# Fitting a nanobody to a nuclear transport factor 2 family protein

Picture a tyrosine on a beta strand, in largely hydrophobic company, with loops bearing charged side chains nearby. That is our site, on a nuclear transport factor 2 family protein from a Planctomycetota bacterium. Every structure and binding effect we discuss is computed, not measured.

Here is the target: MSISRETLQRYLDVHNAAIDAGDFAALVQLFAPDGELHFVGIDFGPFAGRDAIAAAFRERPPINKLALTSVTADGNKATAVYATAENPGERAGTLVLTTDDELIRRLTISVIKRPTDG

And here is our starting nanobody: QVQLQESGGGLVQAGGSLRLSCAASGRTLRLAEMGWFRQAPGKEREFVAAVVFLFNYLYYADSVKGRFTISRDNAKNTVFLQMNSLKPEDTAVYYCAGSKNPFTAGREGEYDYWGKGTQVTVSS

A model of the two together, with the target as the first chain:
Amino acid sequence: MSISRETLQRYLDVHNAAIDAGDFAALVQLFAPDGELHFVGIDFGPFAGRDAIAAAFRERPPINKLALTSVTADGNKATAVYATAENPGERAGTLVLTTDDELIRRLTISVIKRPTDG
Amino acid sequence: QVQLQESGGGLVQAGGSLRLSCAASGRTLRLAEMGWFRQAPGKEREFVAAVVFLFNYLYYADSVKGRFTISRDNAKNTVFLQMNSLKPEDTAVYYCAGSKNPFTAGREGEYDYWGKGTQVTVSS
């Protein structure tokens, strides 16, 4: 099992636990000191460094827990499709994570637009 | 199943303010986004504002930016629409809507749950 796959799973577990705790400090520590958090599909970020990432989670704390529906990992890069844990059959977007050792170098969170109303 | 109930509508003079509330009940953990739509007589229902729970991201229709503010009560599954500087053109039935998936981009067909609506009337 690759470091990037293990790191992505750790991100998911800590993210979901942070929602229960109302505190995202442990999640921030998963990033490298100069790690990056990027969003695609919304006007938020990017955030570079742990201080900026911590501020982002304070400003817009996630409410929904996540579940992964597929994962592809190759070396220091992992890509996953995610859903909210309460709607695991409904693809919500993708996560792309790169690692530096066991820490997150860059995490990119993308959303998937649903089909238009027919 | 999620049920949505609007409240706070009424009659107000132009330039005034109203605050709408939408309470969600039932299987509320399934909600990933909540928002507001409105429908004036003889017009299609249009998007007003939404909050995406996944990122607590707020977005608005251009016609209401700077006048309306959407917010969420983190302790409850209640969403608010603060409407300031109201105009007669804001007269409509306001509907609360919810989606199981994040980031609908305000598209009506992306919303799974709907309230019954609350009337807002802005007199000149």

Numbering runs sequentially along each chain, not by an antibody scheme. At the outset, the binder's CDR2 lies against the target's Tyr82, Phe39, Ile42 and Ile63, while CDR1 and CDR3 reach the target's Glu86, Asn87 and Arg114. Each step edits the current lead, our best binder so far.

## Step 1: N56R

We begin in CDR2 with N56R, replacing an asparagine that rests against the target's Arg60. Computed against the current lead, the edit is negative for binding. The variant finds no reliable pose, perhaps because it puts one positive charge beside another. We keep Asn56.

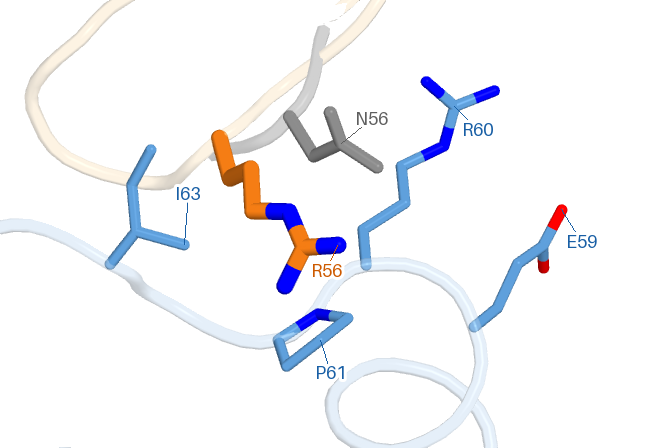
N56R near the target's Arg60, Pro61 and Ile63, with the old side chain gray, the new one orange and target residues blue. Only one of the repeated predictions is pictured each time, with dashes for its possible hydrogen bonds; the text counts only contacts that most of the models share.

## Step 2: F55I and N101Y

F55I replaces a ring lying against the target's Phe39, Ile42, Ile109 and Val111. N101Y, in CDR3, replaces a contact with the target's Glu90 and Arg114. The predicted affinity trails the current lead's, and the pose is uncertain. Isoleucine may fit the hydrophobic patch less well, though either edit could be responsible. Neither stays.

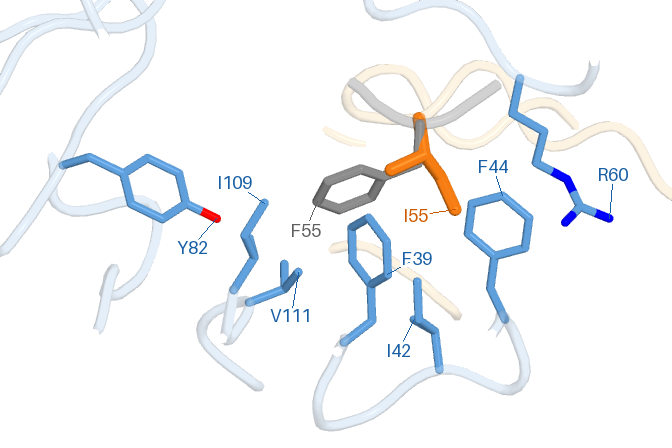
F55I among the target's Phe39, Ile42, Tyr82, Ile109 and Val111.

## Step 3: L29S, L58P and T104I

Next come L29S, L58P and T104I. The binder's Leu29 leans on the target's Glu86, Leu58 grazes the target's Arg60, and Thr104 has no lasting partner. In modelled affinity, this variant comes out ahead, so we carry all three forward.

Ser29 hydrogen-bonds to Glu86, Pro58 still only grazes Arg60, and Ile104 meets the target's Arg114. A hydroxyl plausibly suits a carboxylate better than leucine does, but we cannot divide the credit.

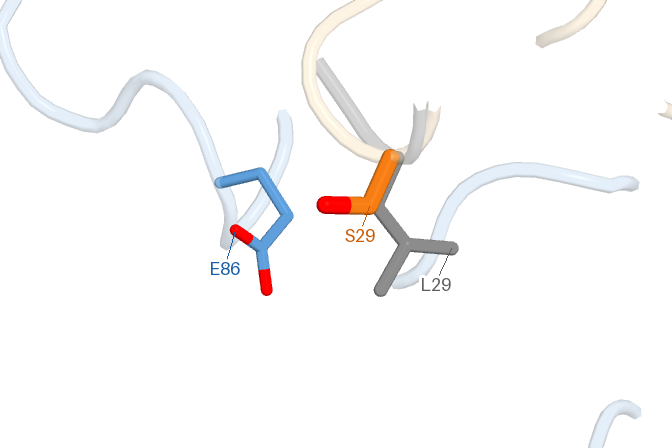
L29S beside the target's Glu86.

## Step 4: P102Q and I104Y

P102Q changes a proline that brushes the target's Ala92 and Arg114, and I104Y changes the isoleucine against Arg114. The computed effect on binding is unfavorable, and we drop both.

Gln102 bonds to the backbone of Ala92, and Tyr104 covers the target's Ile42, Val111 and Lys113. But the binder's Phe103 leaves Ile42 and Val111 for Arg114. The new ring may simply displace a better-placed one.

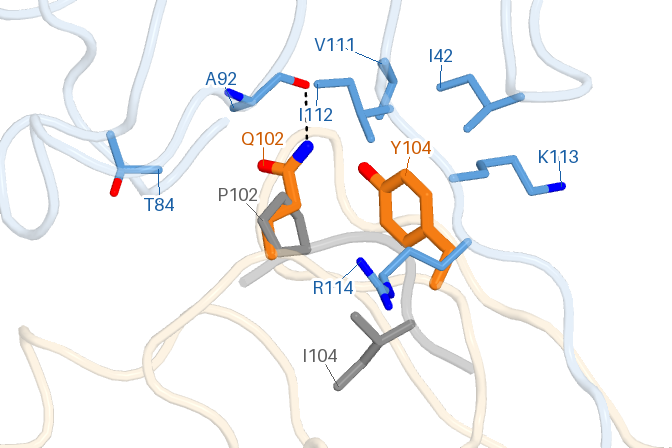
I104Y and P102Q with the target's Ile42, Ala92, Val111 and Arg114.

## Step 5: F53G

The binder's Phe53 touches the target's Ile63, and their backbones share a hydrogen bond. F53G removes the side chain. The predicted affinity exceeds the current lead's, and we adopt the glycine.

The backbone bond survives. The binder's Phe55 now reaches the target's Tyr82, Asn56 bonds to the backbone of the target's Pro61, and Pro58 meets the target's Arg60. Although CDR3 gives up some contact, losing the ring seems to let CDR2 settle more closely.

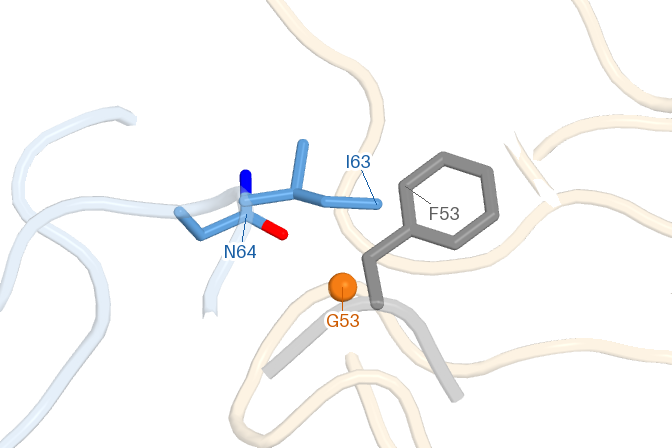
F53G beside the target's Ile63 and Asn64.

## Step 6: L31F, Y57D and R107K

Now consider L31F, Y57D and R107K. The binder's Leu31 skims the target's Asn64. Tyr57 lies against the target's Ile42, Asp43 and Arg60, bonding to the Asp43 backbone. Arg107 bonds to the backbone of the target's Arg114 and Pro115.

In predicted affinity, the variant falls far behind, with no dependable pose, and we discard it. Trading a ring for a negative charge near Asp43 is one suspect among the three edits.

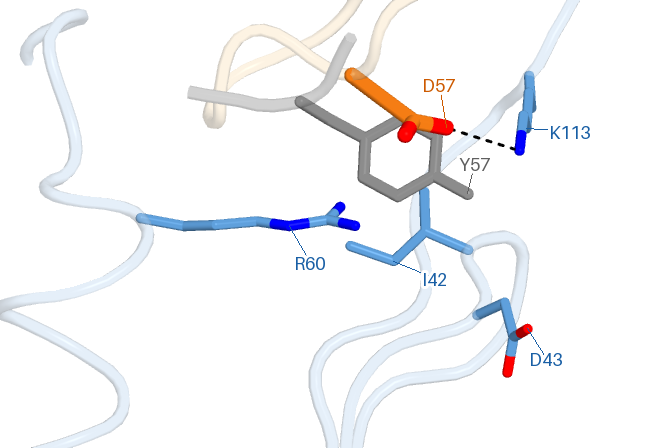
Y57D with the target's Ile42, Asp43 and Arg60.

## Step 7: F103G and A105L

F103G removes a ring from the target's Val111, while A105L enlarges a residue with no steady partner. The computed result is strongly negative for binding, so neither is retained.

Gly103 and Leu105 make only glancing contacts. The binder's Leu54 also loses the target's Asn64 and Thr84, and Phe55 shifts from the target's Tyr82 to Ile42. Perhaps the Phe103 ring helps seat the whole interface.

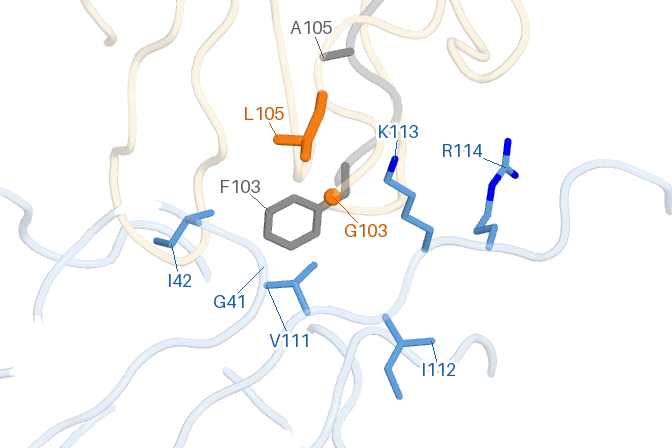
F103G and A105L near the target's Ile42, Val111 and Lys113.

## Step 8: G53R and R107Y

G53R adds a long side chain where the binder's backbone meets the target's Ile63. R107Y replaces the arginine that holds the target's Arg114 to Thr116 stretch. Expected affinity is far below the current lead's, and no convincing pose emerges. Crowding at 53 or lost hydrogen bonds at 107 could explain it. We keep neither.

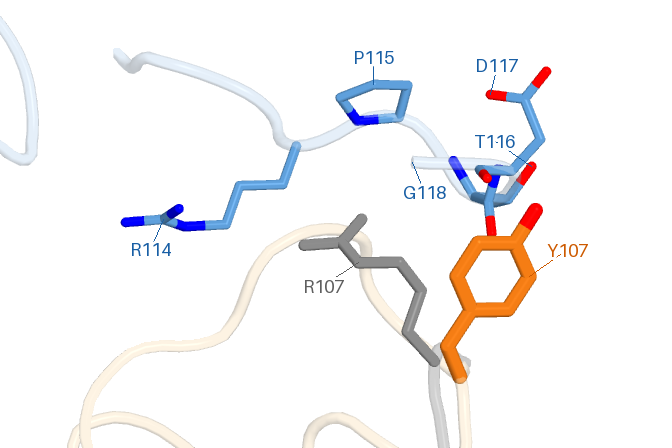
R107Y laid onto the earlier design's pose, beside the target's Arg114, Pro115 and Thr116.

## Step 9: Y57W

Y57W swaps aromatic for aromatic where the tyrosine touches the target's Ile42, Asp43 and Arg60. Modelled affinity comes out well behind, so Tyr57 stays.

Tryptophan keeps those neighbors and adds the target's Phe44, but the bond to the Asp43 backbone disappears, and the binder's Phe55 loses the target's Tyr82. Tyrosine's particular shape and hydroxyl appear to matter more than extra surface.

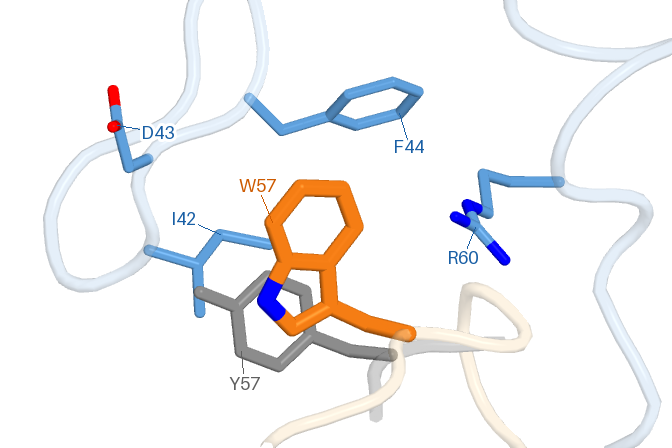
Y57W among the target's Ile42, Asp43, Phe44 and Arg60.

## Step 10: F55W and P102M

F55W enlarges the ring against the target's Phe39, Tyr82 and Ile109. P102M replaces the proline grazing the target's Ala92 and Arg114. The calculation counts against binding, and we leave both behind.

Trp55 adds the target's Pro62 and Leu66 and bonds to Tyr82, while Met102 lies on the target's Thr84 and Ala92. Yet the binder's Tyr57 and Arg107 lose their bonds to the target backbone at Asp43 and Arg114, respectively. The added bulk may push these neighbors out of place.

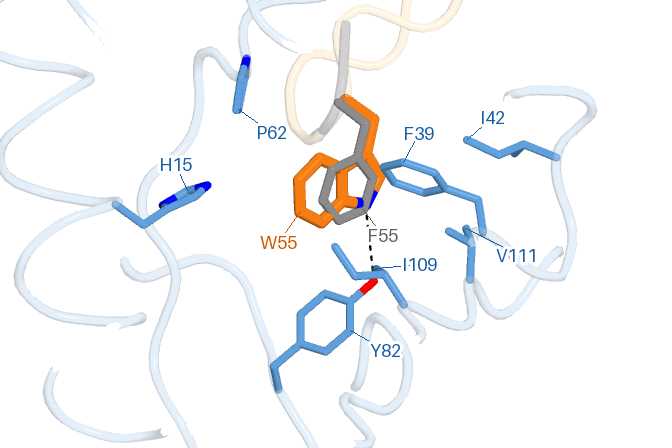
F55W among the target's Phe39, Pro62, Tyr82 and Ile109.

## Step 11: L54E

L54E replaces a leucine nestled against the target's Asn64, Tyr82 and Thr84. Predicted affinity trails the current lead's by a wide margin, and the pose is unresolved. Burying a carboxylate probably costs too much lost hydration, so we keep Leu54.

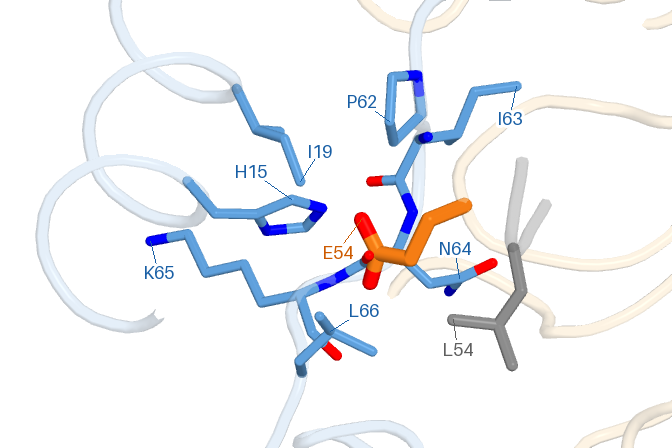
L54E laid onto the earlier design's pose, near the target's Ile63, Asn64 and Leu66.

## Step 12: Y57K

Y57K puts a positive charge where the tyrosine meets the target's Ile42, Asp43 and Arg60. This variant finishes far behind in computed affinity, without a settled pose, and is dropped. Lysine could in principle pair with Asp43, but like tryptophan it apparently cannot reproduce tyrosine's fit.

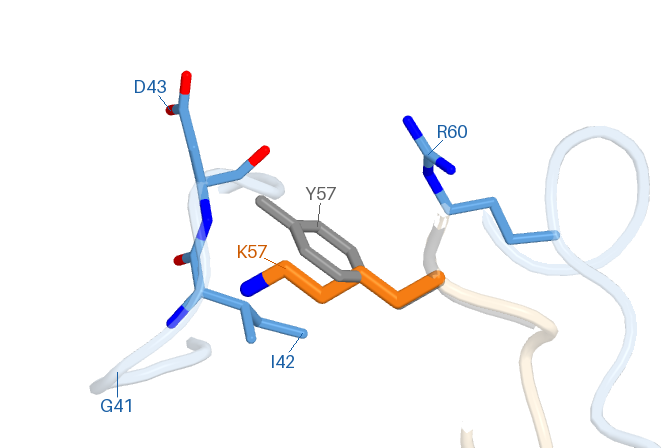
Y57K laid onto the earlier design's pose, near the target's Ile42, Asp43 and Arg60.

## Step 13: R30L and N56M

R30L changes an arginine resting on the target's Ile63. N56M changes the asparagine that touches the target's Arg60 and Ile63 and bonds to the Pro61 backbone. The predicted effect on binding is sharply negative, with no trustworthy pose, and we reject the pair. Together with step 1, this suggests a compact polar residue suits position 56, although R30L may contribute.

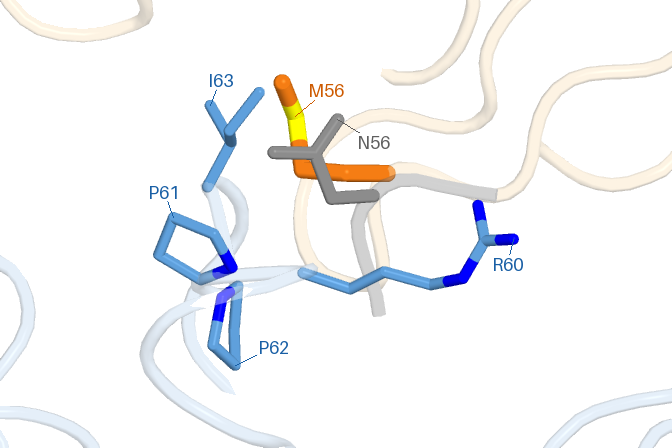
N56M laid onto the earlier design's pose, beside the target's Arg60, Pro61 and Ile63.

## Step 14: Y57D and Y59F

Y57D again replaces the tyrosine bonded to the target's Asp43, now alongside Y59F, at a residue that skims the target's Ile42. Expected affinity falls far short of the current lead's, and the pose is again uncertain. Both tyrosines stay. Since every variant lacking Tyr57 has fared poorly, Y57D is the likelier cause.

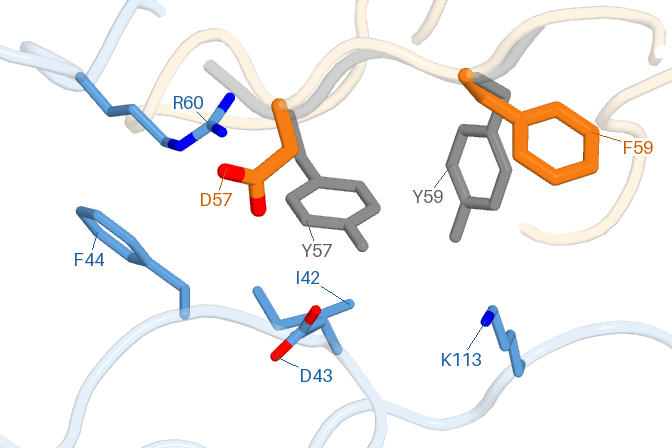
Y57D and Y59F laid onto the earlier design's pose, near the target's Ile42, Asp43 and Phe44.

## Step 15: K100R and N101S

K100R changes a lysine that brushes the target's Asn87. N101S shortens a residue that bonds to Asn87 and touches the target's Glu90. Modelled affinity pulls ahead, and both edits join the current lead.

Arg100 only brushes Asn87 too, and Ser101 keeps Glu90 but loses the hydrogen bond. The binder's Pro102 settles onto the target's Ala92. These contacts offer no clear explanation for the gain.

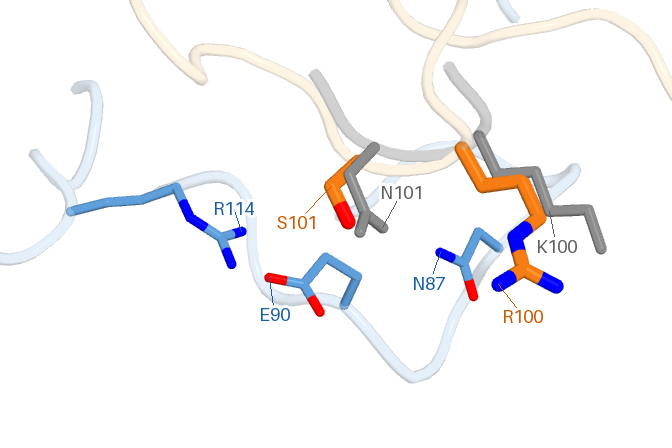
N101S and K100R near the target's Asn87, Glu90 and Arg114.

## Step 16: P58T and P102S

P58T and P102S replace prolines lying against the target's Arg60 and Ala92, respectively. The computed effect is positive for binding, and we keep both.

Thr58 and Ser102 touch the target only lightly. Elsewhere, the binder's Arg30 gains a backbone bond to the target's Asn87, Phe103 regains the target's Ile42, and Leu54 reaches the target's Leu66 while losing its bond to Asn64. Replacing rigid prolines may let the loops adjust.

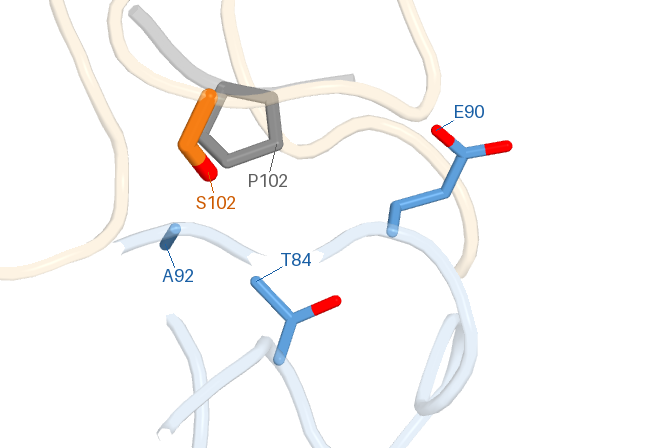
P102S with the target's Thr84, Glu90 and Ala92.

## What this target wants

Our best design overall carries L29S, F53G, P58T, K100R, N101S, P102S and T104I. Its modelled interface is confident, and its predicted binding is far better than the start's.

Here is its sequence: QVQLQESGGGLVQAGGSLRLSCAASGRTSRLAEMGWFRQAPGKEREFVAAVVGLFNYTYYADSVKGRFTISRDNAKNTVFLQMNSLKPEDTAVYYCAGSRSSFIAGREGEYDYWGKGTQVTVSS

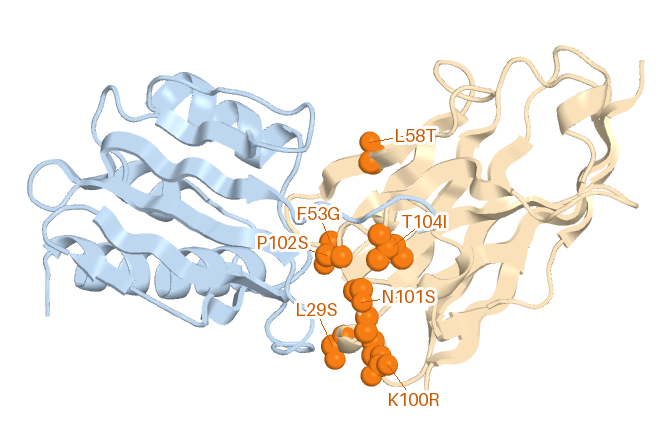
The final complex, with the target pale blue, the binder pale orange and side chains that differ from the start as orange spheres.

The predictions favor an interface carried by the binder's CDR2. Glycine at 53 pairs its backbone with the target's Ile63 and Asn64. Leucine at 54 and phenylalanine at 55 cover the patch around the target's Tyr82. Asparagine at 56 bonds to the target's Pro61 backbone, and tyrosine at 57 combines packing on the target's Ile42 and Phe44 with a bond to the Asp43 backbone.

Around that core, they favor phenylalanine at 103, against the target's Ile42, Ala92 and Val111, and small polar residues at 29 and 101, facing the target's Glu86 and Glu90. Those preferences are less certain, because they come from combined edits.

They argue against charge at 54 or 57, long side chains at 56, and larger rings at 55 or 57, most clearly at 54 and 57, where single edits isolate large losses. On this target, extra bulk is not expected to pay when it unseats the neighbors.